Scientist: How does a nanobody grip a helical surface where greasy side chains sit among charges of both signs? The target is a plasmid stabilisation system protein from Pasteurellaceae.

Target sequence: MPKSWELSLTARSNVIEILQSVEDYTGHWLSAVSLWEQLQNKLDLIAFMPTIGRRREDGTLETFCRNYRIVYEIHLEKVYIITIIHSRRLYPRPS

Starting nanobody: EVQLVESGGGVVQPGGSLRLSCVASRITVEDNIMAWYRQTPGNQRDWLATINTDGKTSYADSVKGRFTVSRDNAKNTVYLQMNSLRPEDTALYYCRDIVDDYWGQGTLVTVSS

Structure prediction before any mutation:
């Protein structure tokens, strides 16, 4: 089977913040759940086809879901998700 | 691995009350978005209530004013207080760690006369 995916502690915190912000902004928790489902579907796709992302200057890969950038590494048994941030955020973490 | 164990389900008459508990292990409920869902046969799981990391709560319209989600961080437990129960509240009730996507096995609530 293709690799699985795993969230870093940072990426996990990112998701929590994103979902709470979506609920705060929309007033609709179901909108936040829908976003998380879409993100999970994208993470599943990344684990299935890890090379779909673009290479970043620090050697990590990135791809997008909705307006969110997903930064990841390909490990032997899994795809490791480093960060998930709104695509308009300037300054991804360079080395 | 994360484990979520629901309890407190049972048989109750219309208008009655029950309190469900969800005891978590390997996660801290205070640091996670925790939610309650329910499922009737042949249907998908329906969201009922959420408690965020900062303690803010949200409710589905169908249960607002009747159900209250809370937590006891010392016991690592999330609660669902269900008041003014109706026959249509009969369902299997699940606790969920939203971001880690873990579910409990559910606790059955039956509301019948």
């Amino acid at each position: 089977m293709p690799k699985s995916w795993e969230l870093s502690l940072t990426a996990r915190s990112n998701v929590i913040e994103i979902l709470q912000s979506v609920e705060d902004y929309t007033g609709h928790w179901l909108s936040a759940v829908s976003l998380w489902e879409q993100l999970q579907n994208k993470l599943d796709l990344i684990a299935f086809m890890p090379t779909i992302g673009r290479r970043r200057e620090d050697g990590t890969l990135e791809t997008f879901c909705r307006n969110y950038r997903i930064v990841y590494e390909i490990h032997l048994e899994k795809v490791y998700i480093i960060t998930i941030i709104h695509s308009r955020r300037l300054y991804p973490r360079p080395s | 691995e994360v484990q979520l164990v629901e309890s407190g389900g049972g048989v109750v008459q219309p208008g009655g009350s029950l309190r469900l508990s969800c005891v978590a292990s390997r996660i801290t409920v205070e640091d996670n978005i925790m939610a309650w869902y329910r499922q009737t046969p042949g249907n998908q799981r329906d969201w009922l209530a959420t408690i965020n990391t900062d303690g803010k709560t949200s409710y589905a319209d169908s249960v607002k004013g009747r159900f209250t989600v809370s937590r006891d961080n010392a016991k690592n437990t999330v609660y669902l207080q269900m008041n003014s129960l109706r026959p249509e509240d009969t369902a299997l009730y699940y606790c969920r760690d939203i971001v880690d996507d873990y579910w409990g096995q559910g606790t059955l609530v039956t509301v019948s006369s």

Colleague: Every structure and binding effect we discuss is computed, not measured. Numbering runs sequentially along each chain, without an antibody scheme. The changes are all in the binder, and the partners they touch belong to the target.

Scientist: What do T50E, T53M and K56N in CDR2 do, with V99W in CDR3?

Colleague: Computed binding goes down sharply. Originally, Thr50 and Thr53 hydrogen-bond to target Trp29 and Gln20, Lys56 pairs with Glu23 and Asp24, and Val99 rests against Val15 and Trp36. The variant has no reliable placement, though removing a positive charge and adding a negative one near target acids plausibly hurts.

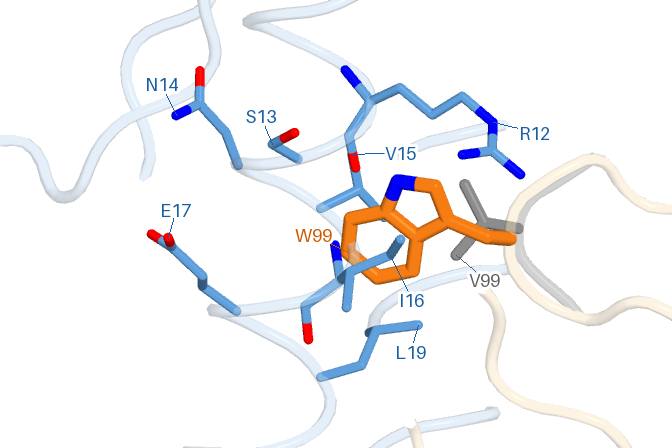
V99W overlaid on the earlier pose near target Val15 and Ile16, with the old side chain gray, the new orange and target residues blue. Here and below, any dashes link polar atoms that lie close in one sampled model; some don't hold up in repeat predictions, and the text doesn't count them.

Scientist: What about N32W in CDR1, with T53Y, V99T and D100E?

Colleague: Computed binding goes far down. In the starting design, Asn32 hydrogen-bonds to target Arg12 and Asp100 forms a salt bridge with it. The new aromatics may crowd the interface, but the structure is too uncertain to say.

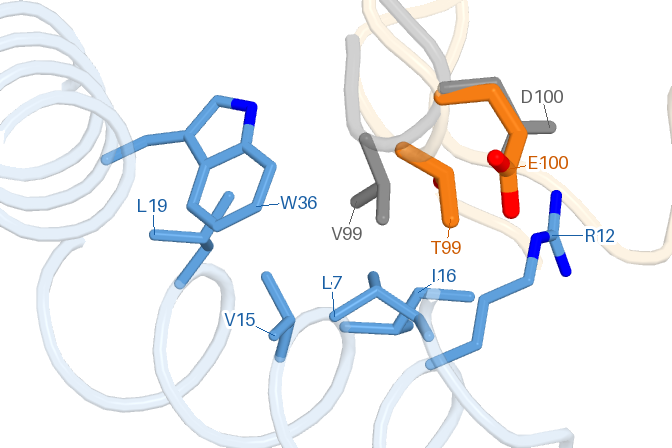
V99T and D100E overlaid on the earlier pose, near target Arg12, Val15 and Trp36.

Scientist: And T53N with K56A?

Colleague: That sends computed binding down steeply. Asn53 still hydrogen-bonds to target Gln20, but the backbone bond is gone, and Ala56 cannot form salt bridges with Glu23 and Asp24. Either loss could loosen CDR2.

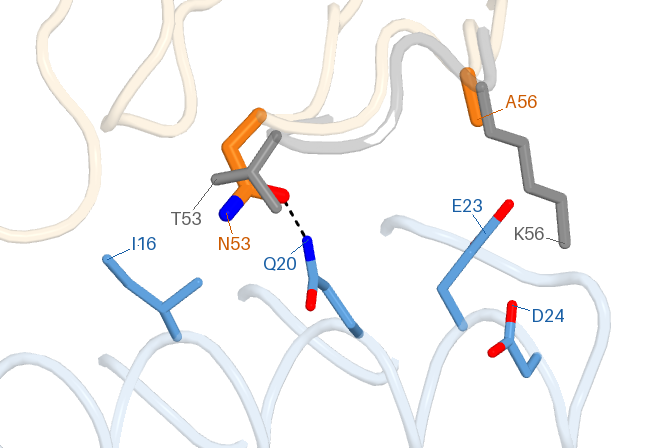
T53N and K56A with target Gln20, Glu23 and Asp24.

Scientist: How do D31Y, T50I, T53L and S58H fare?

Colleague: Computed binding goes down. Binder positions 50, 53 and 58 give up hydrogen bonds to target Trp29, Gln20 and Glu23, leaving packing that apparently doesn't compensate. Tyr31, like the aspartate before it, only grazes the target.

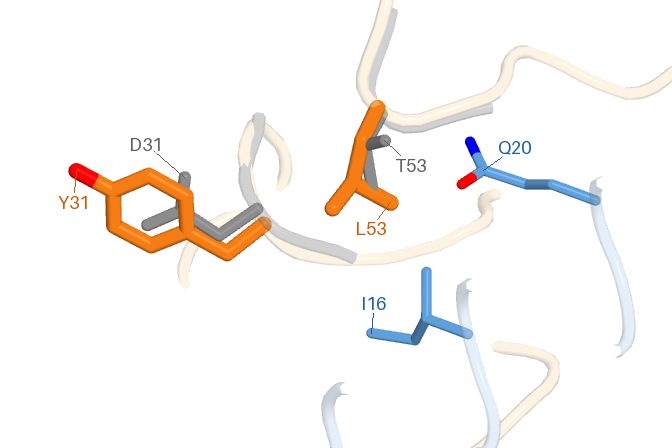
T53L and D31Y with target Ile16 and Gln20.

Scientist: Suppose the step is N32L, S58Y and V99P.

Colleague: Computed binding goes down a long way. Leu32 cannot keep the hydrogen bond to target Arg12, and Pro99 touches Leu7, Val15 and Ile16 but leaves Trp36. Binder Thr53 also loses its backbone bond to Gln20. These losses seem to outweigh the packing that Tyr58 adds.

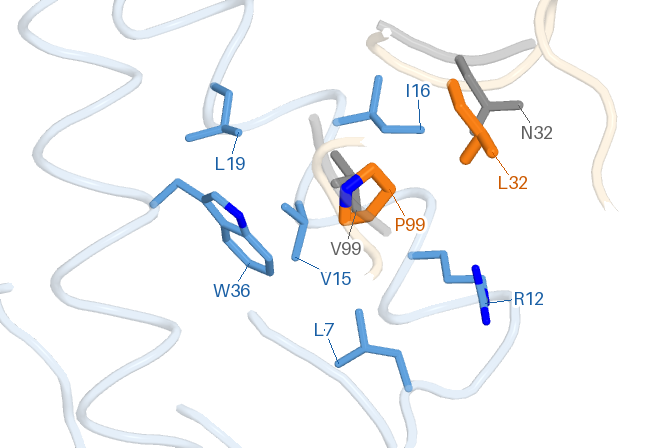
V99P and N32L with target Leu7, Arg12, Val15 and Trp36.

Scientist: What happens with N32S, T50S and N52S?

Colleague: Computed binding goes up, making this the incumbent, the design that later changes build on. The serines preserve the contacts with target Arg12, Trp29 and Gln20. Arg12 also gains a backbone hydrogen bond from binder Asp31 and packing from Asp100, so smaller side chains may let the loops settle closer.

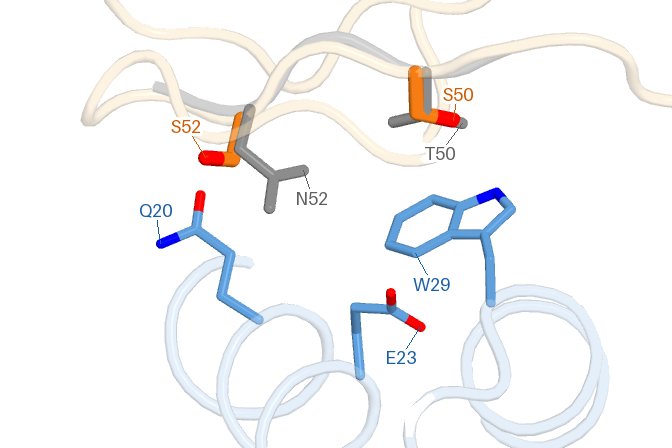
T50S and N52S with target Gln20, Glu23 and Trp29.

Scientist: Then V29L, S32T, S50T and I98F?

Colleague: Against the new incumbent, computed binding goes down. Phe98 reaches more hydrophobic surface, both threonines keep their hydrogen bonds, and binder position 29 still makes no lasting contact. However, binder Val99 loses its packing against target Val15, as does Asp100 against Arg12, which may account for the drop.

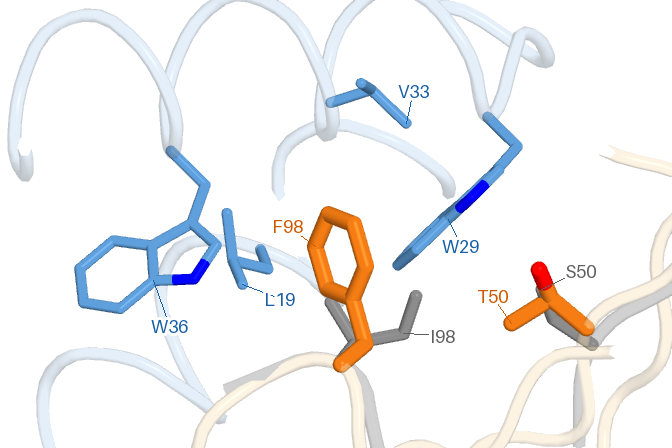
I98F and S50T with target Leu19, Trp29, Val33 and Trp36.

Scientist: And just S50T and I98F?

Colleague: Now computed binding goes up, and both changes are carried forward. Ile98 lay against target Trp29, whereas Phe98 spans Leu19, Trp29, Val33 and Trp36, though without the backbone bond to Trp36. Thr50 keeps the serine's contacts. The ring plausibly suits this greasy patch, but neither change is isolated. The comparison also implicates V29L, S32T or both in the previous step's decline.

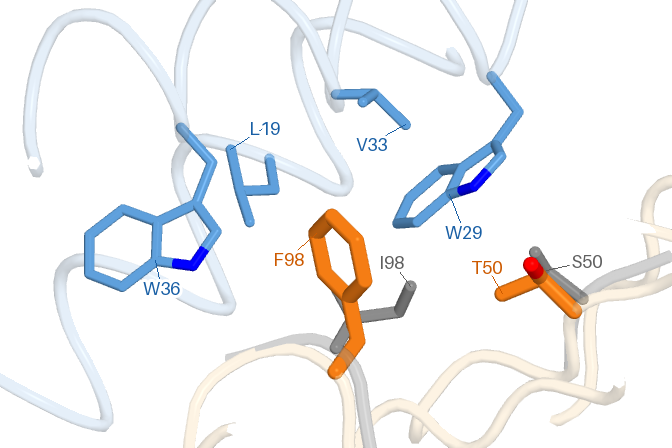
I98F and S50T beside target Leu19, Trp29, Val33 and Trp36.

Scientist: What comes of D31Y, T53F, D97Y and F98Y?

Colleague: Computed binding goes down heavily. Aromatics replace Asp31 and Asp97 near target Arg12 and Thr53 at Gln20, while ring 98 gains a hydroxyl. With no trustworthy structure for the variant, crowding is only a guess.

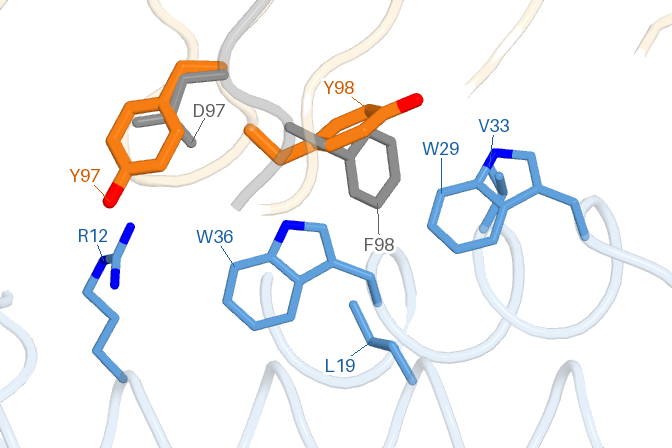
F98Y and D97Y overlaid on the earlier pose, near target Arg12, Trp29 and Trp36.

Scientist: How about F98W and D100Y?

Colleague: Again computed binding goes far down, and the binder's placement is uncertain. Tyrosine cannot reproduce Asp100's salt bridge to target Arg12, and tryptophan may be too large for the patch Phe98 occupies.

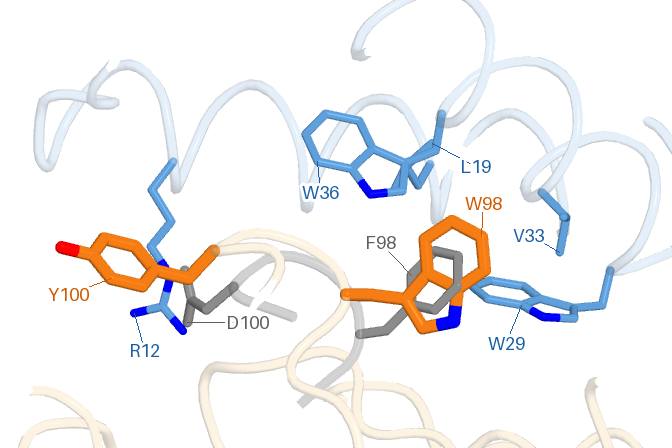
F98W and D100Y with target Arg12, Leu19, Trp29 and Trp36.

Scientist: What do D31L, S52F, D54P and S58T do?

Colleague: They take computed binding up, and all four enter the incumbent. Ser52 touched target Gln20, while Phe52 also covers Glu23 and Trp29. Pro54 removes a negative charge near target Asp24, and Leu31 keeps the backbone bond to Arg12. Thr58 loses the hydrogen bond to Glu23, and binder Thr50 its bond to Trp29. Broader packing and less repulsion probably outweigh that, but the credit can't be divided.

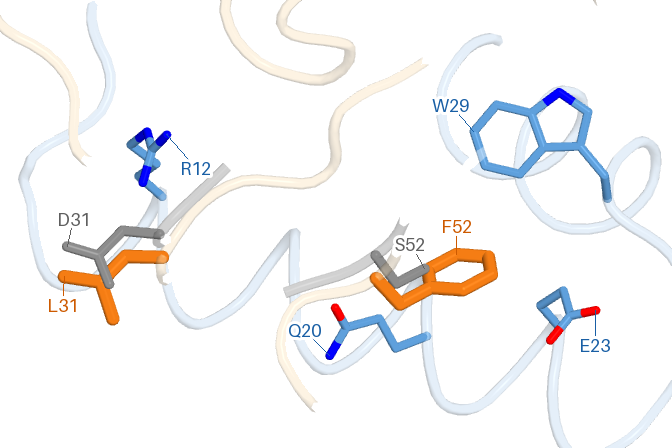
S52F and D31L with target Arg12, Gln20, Glu23 and Trp29.

Scientist: From there, F52Y and T58K?

Colleague: Computed binding goes down. Tyr52 keeps the same partners, and Lys58 adds a salt bridge to target Glu23 and a hydrogen bond to Gly27's backbone. The cost may lie elsewhere: binder Ile33 and Thr53 lose packing against Gln20, and Val99 against Ile16.

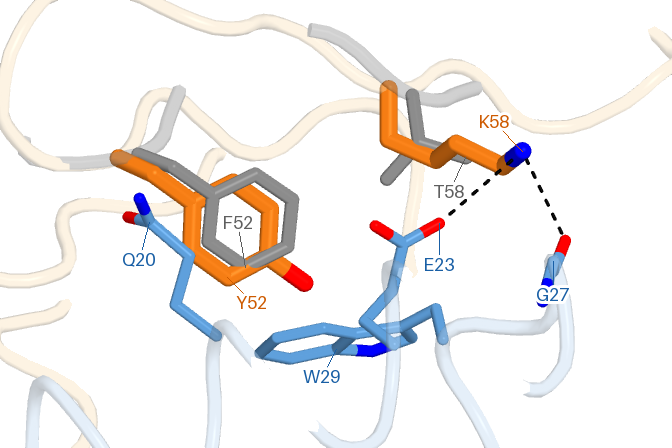
F52Y and T58K with target Gln20, Glu23, Gly27 and Trp29.

Scientist: Consider T50L, K56R, D97N and V99M.

Colleague: Computed binding goes down markedly. Leu50, Arg56 and Met99 retain their predecessors' partners. But the incumbent's Asp97 has a salt bridge to target Arg12 that neutral Asn97 lacks, and binder Leu31 and Ser32 lose their bonds to that arginine too. This suggests those contacts support one another.

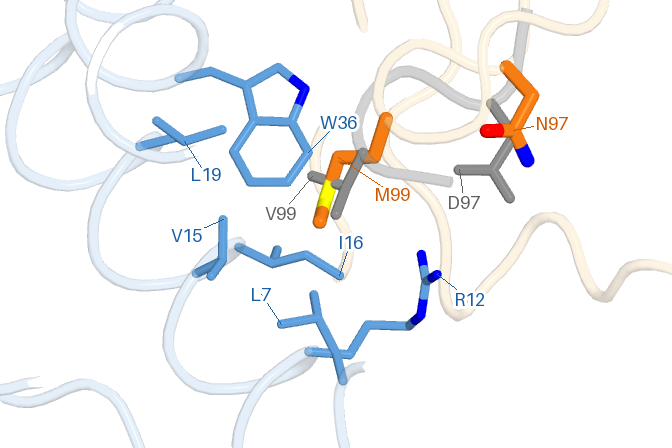
V99M and D97N with target Arg12, Val15, Ile16 and Trp36.

Scientist: And T50A with V99R?

Colleague: Computed binding goes down by a wide margin, with no dependable pose. Alanine offers target Trp29 less surface than threonine, and arginine would put a charge where Val99 meets hydrophobic Val15, Ile16 and Trp36. Either could be responsible.

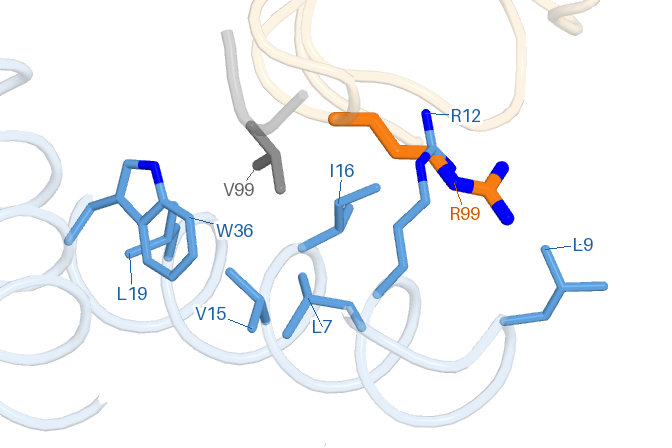
V99R overlaid on the earlier pose, near target Val15, Ile16 and Trp36.

Scientist: What follows from T50S, F52H, T58Y and F98M?

Colleague: Computed binding goes steeply down. Met98 keeps target Trp29 and bonds through the backbone to Trp36, but loses the ring's packing against Leu19, Val33 and Trp36. Binder Thr53 also loses its hydrogen bonds to Gln20. New hydrogen bonds from Ser50 and His52, and packing from Tyr58, apparently cannot make up the difference.

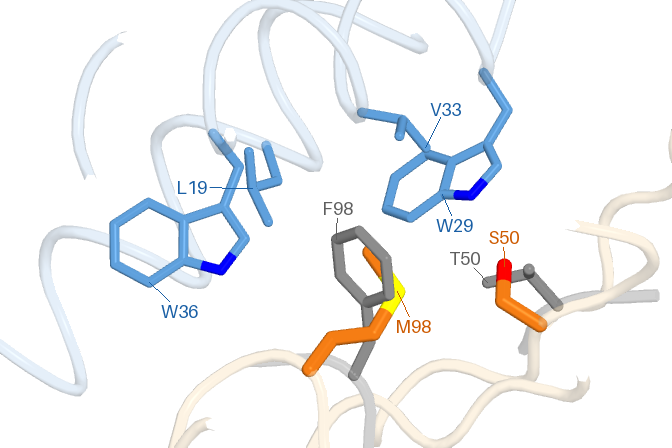
F98M and T50S with target Leu19, Trp29, Val33 and Trp36.

Scientist: What about F98I and V99I?

Colleague: Here computed binding goes down. Ile98 regains the backbone bond to target Trp36 but nestles only against Trp29, while Ile99 trades Val15 and Trp36 for Arg12. Thinner coverage of the hydrophobic patch is the likely cause.

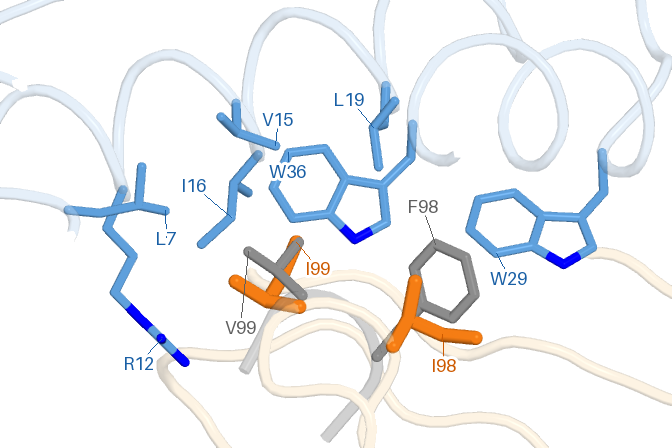
V99I and F98I with target Arg12, Val15, Trp29 and Trp36.

Scientist: How do T50Q, T53S, D97L and F98Y compare?

Colleague: They bring computed binding far down. Leu97 forfeits the salt bridge to target Arg12, Ser53 holds Gln20 only by the backbone bond, and Tyr98 misses Val33. Gln50 gains a hydrogen bond to Trp29, seemingly too little to offset these losses.

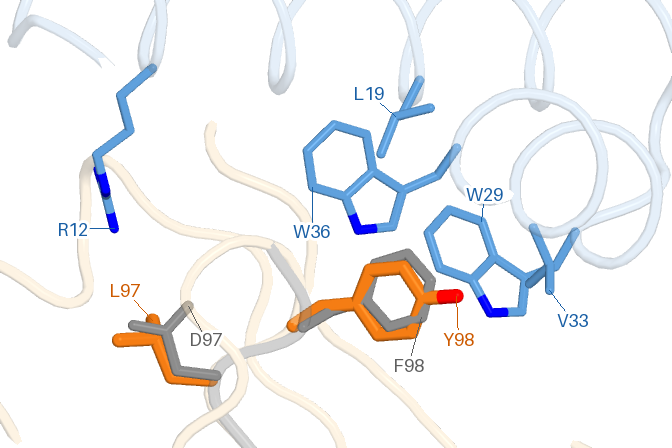
F98Y and D97L with target Arg12, Trp29, Val33 and Trp36.

Scientist: And S32G with D97K?

Colleague: Computed binding goes down sharply. Both positions let go of target Arg12, as does the backbone of binder Leu31. Glycine has no hydroxyl to offer, and lysine may repel the arginine that aspartate attracted.

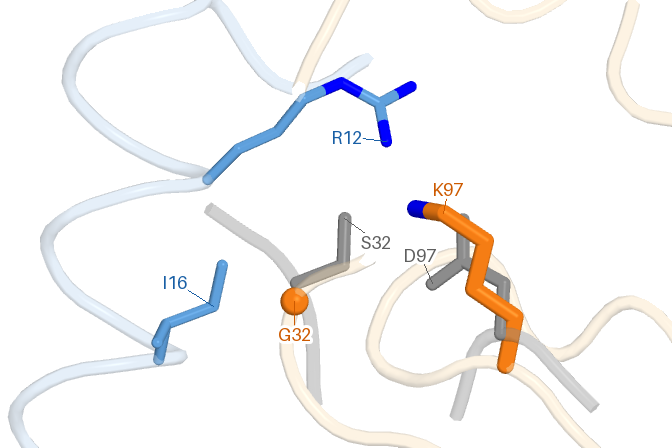
S32G and D97K with target Arg12 and Ile16.

Scientist: Which design comes out best overall?

Colleague: The one carrying D31L, N32S, N52F, D54P, S58T and I98F, with position 50 back at threonine. Its computed binding is far above the starting design's, and its interface is predicted with confidence.

Its sequence: EVQLVESGGGVVQPGGSLRLSCVASRITVELSIMAWYRQTPGNQRDWLATIFTPGKTTYADSVKGRFTVSRDNAKNTVYLQMNSLRPEDTALYYCRDFVDDYWGQGTLVTVSS

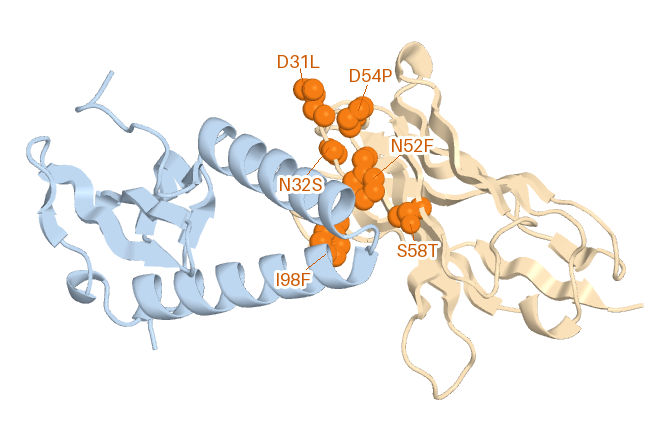
The whole final complex, with the target pale blue, the binder pale orange and side chains that differ from the start as orange spheres.

Scientist: So what does this target want from a binder?

Colleague: The predictions favor a hydrophobic centre with matched polar edges. In the centre, binder Phe98 covers target Leu19, Trp29, Val33 and Trp36, and compact Val99 meets Val15, Ile16 and Trp36. Binder Ile33, Trp47, Thr50 and Phe52 also gather around target Trp29.

At one edge, target Arg12 is best served by acids at binder positions 97 and 100, a small hydrogen-bonding side chain at 32 and the backbone of 31. At the other, binder Thr53 hydrogen-bonds to Gln20, Lys56 supplies a positive charge for Glu23 and Asp24, and position 54 is uncharged.

Because the changes come in groups, these preferences are inferences. The predictions disfavor variants that strip Arg12 of its partners, replace binder Thr53 or Val99, or exchange Phe98 even for another aromatic. They also suggest avoiding new contacts that come at the expense of existing ones.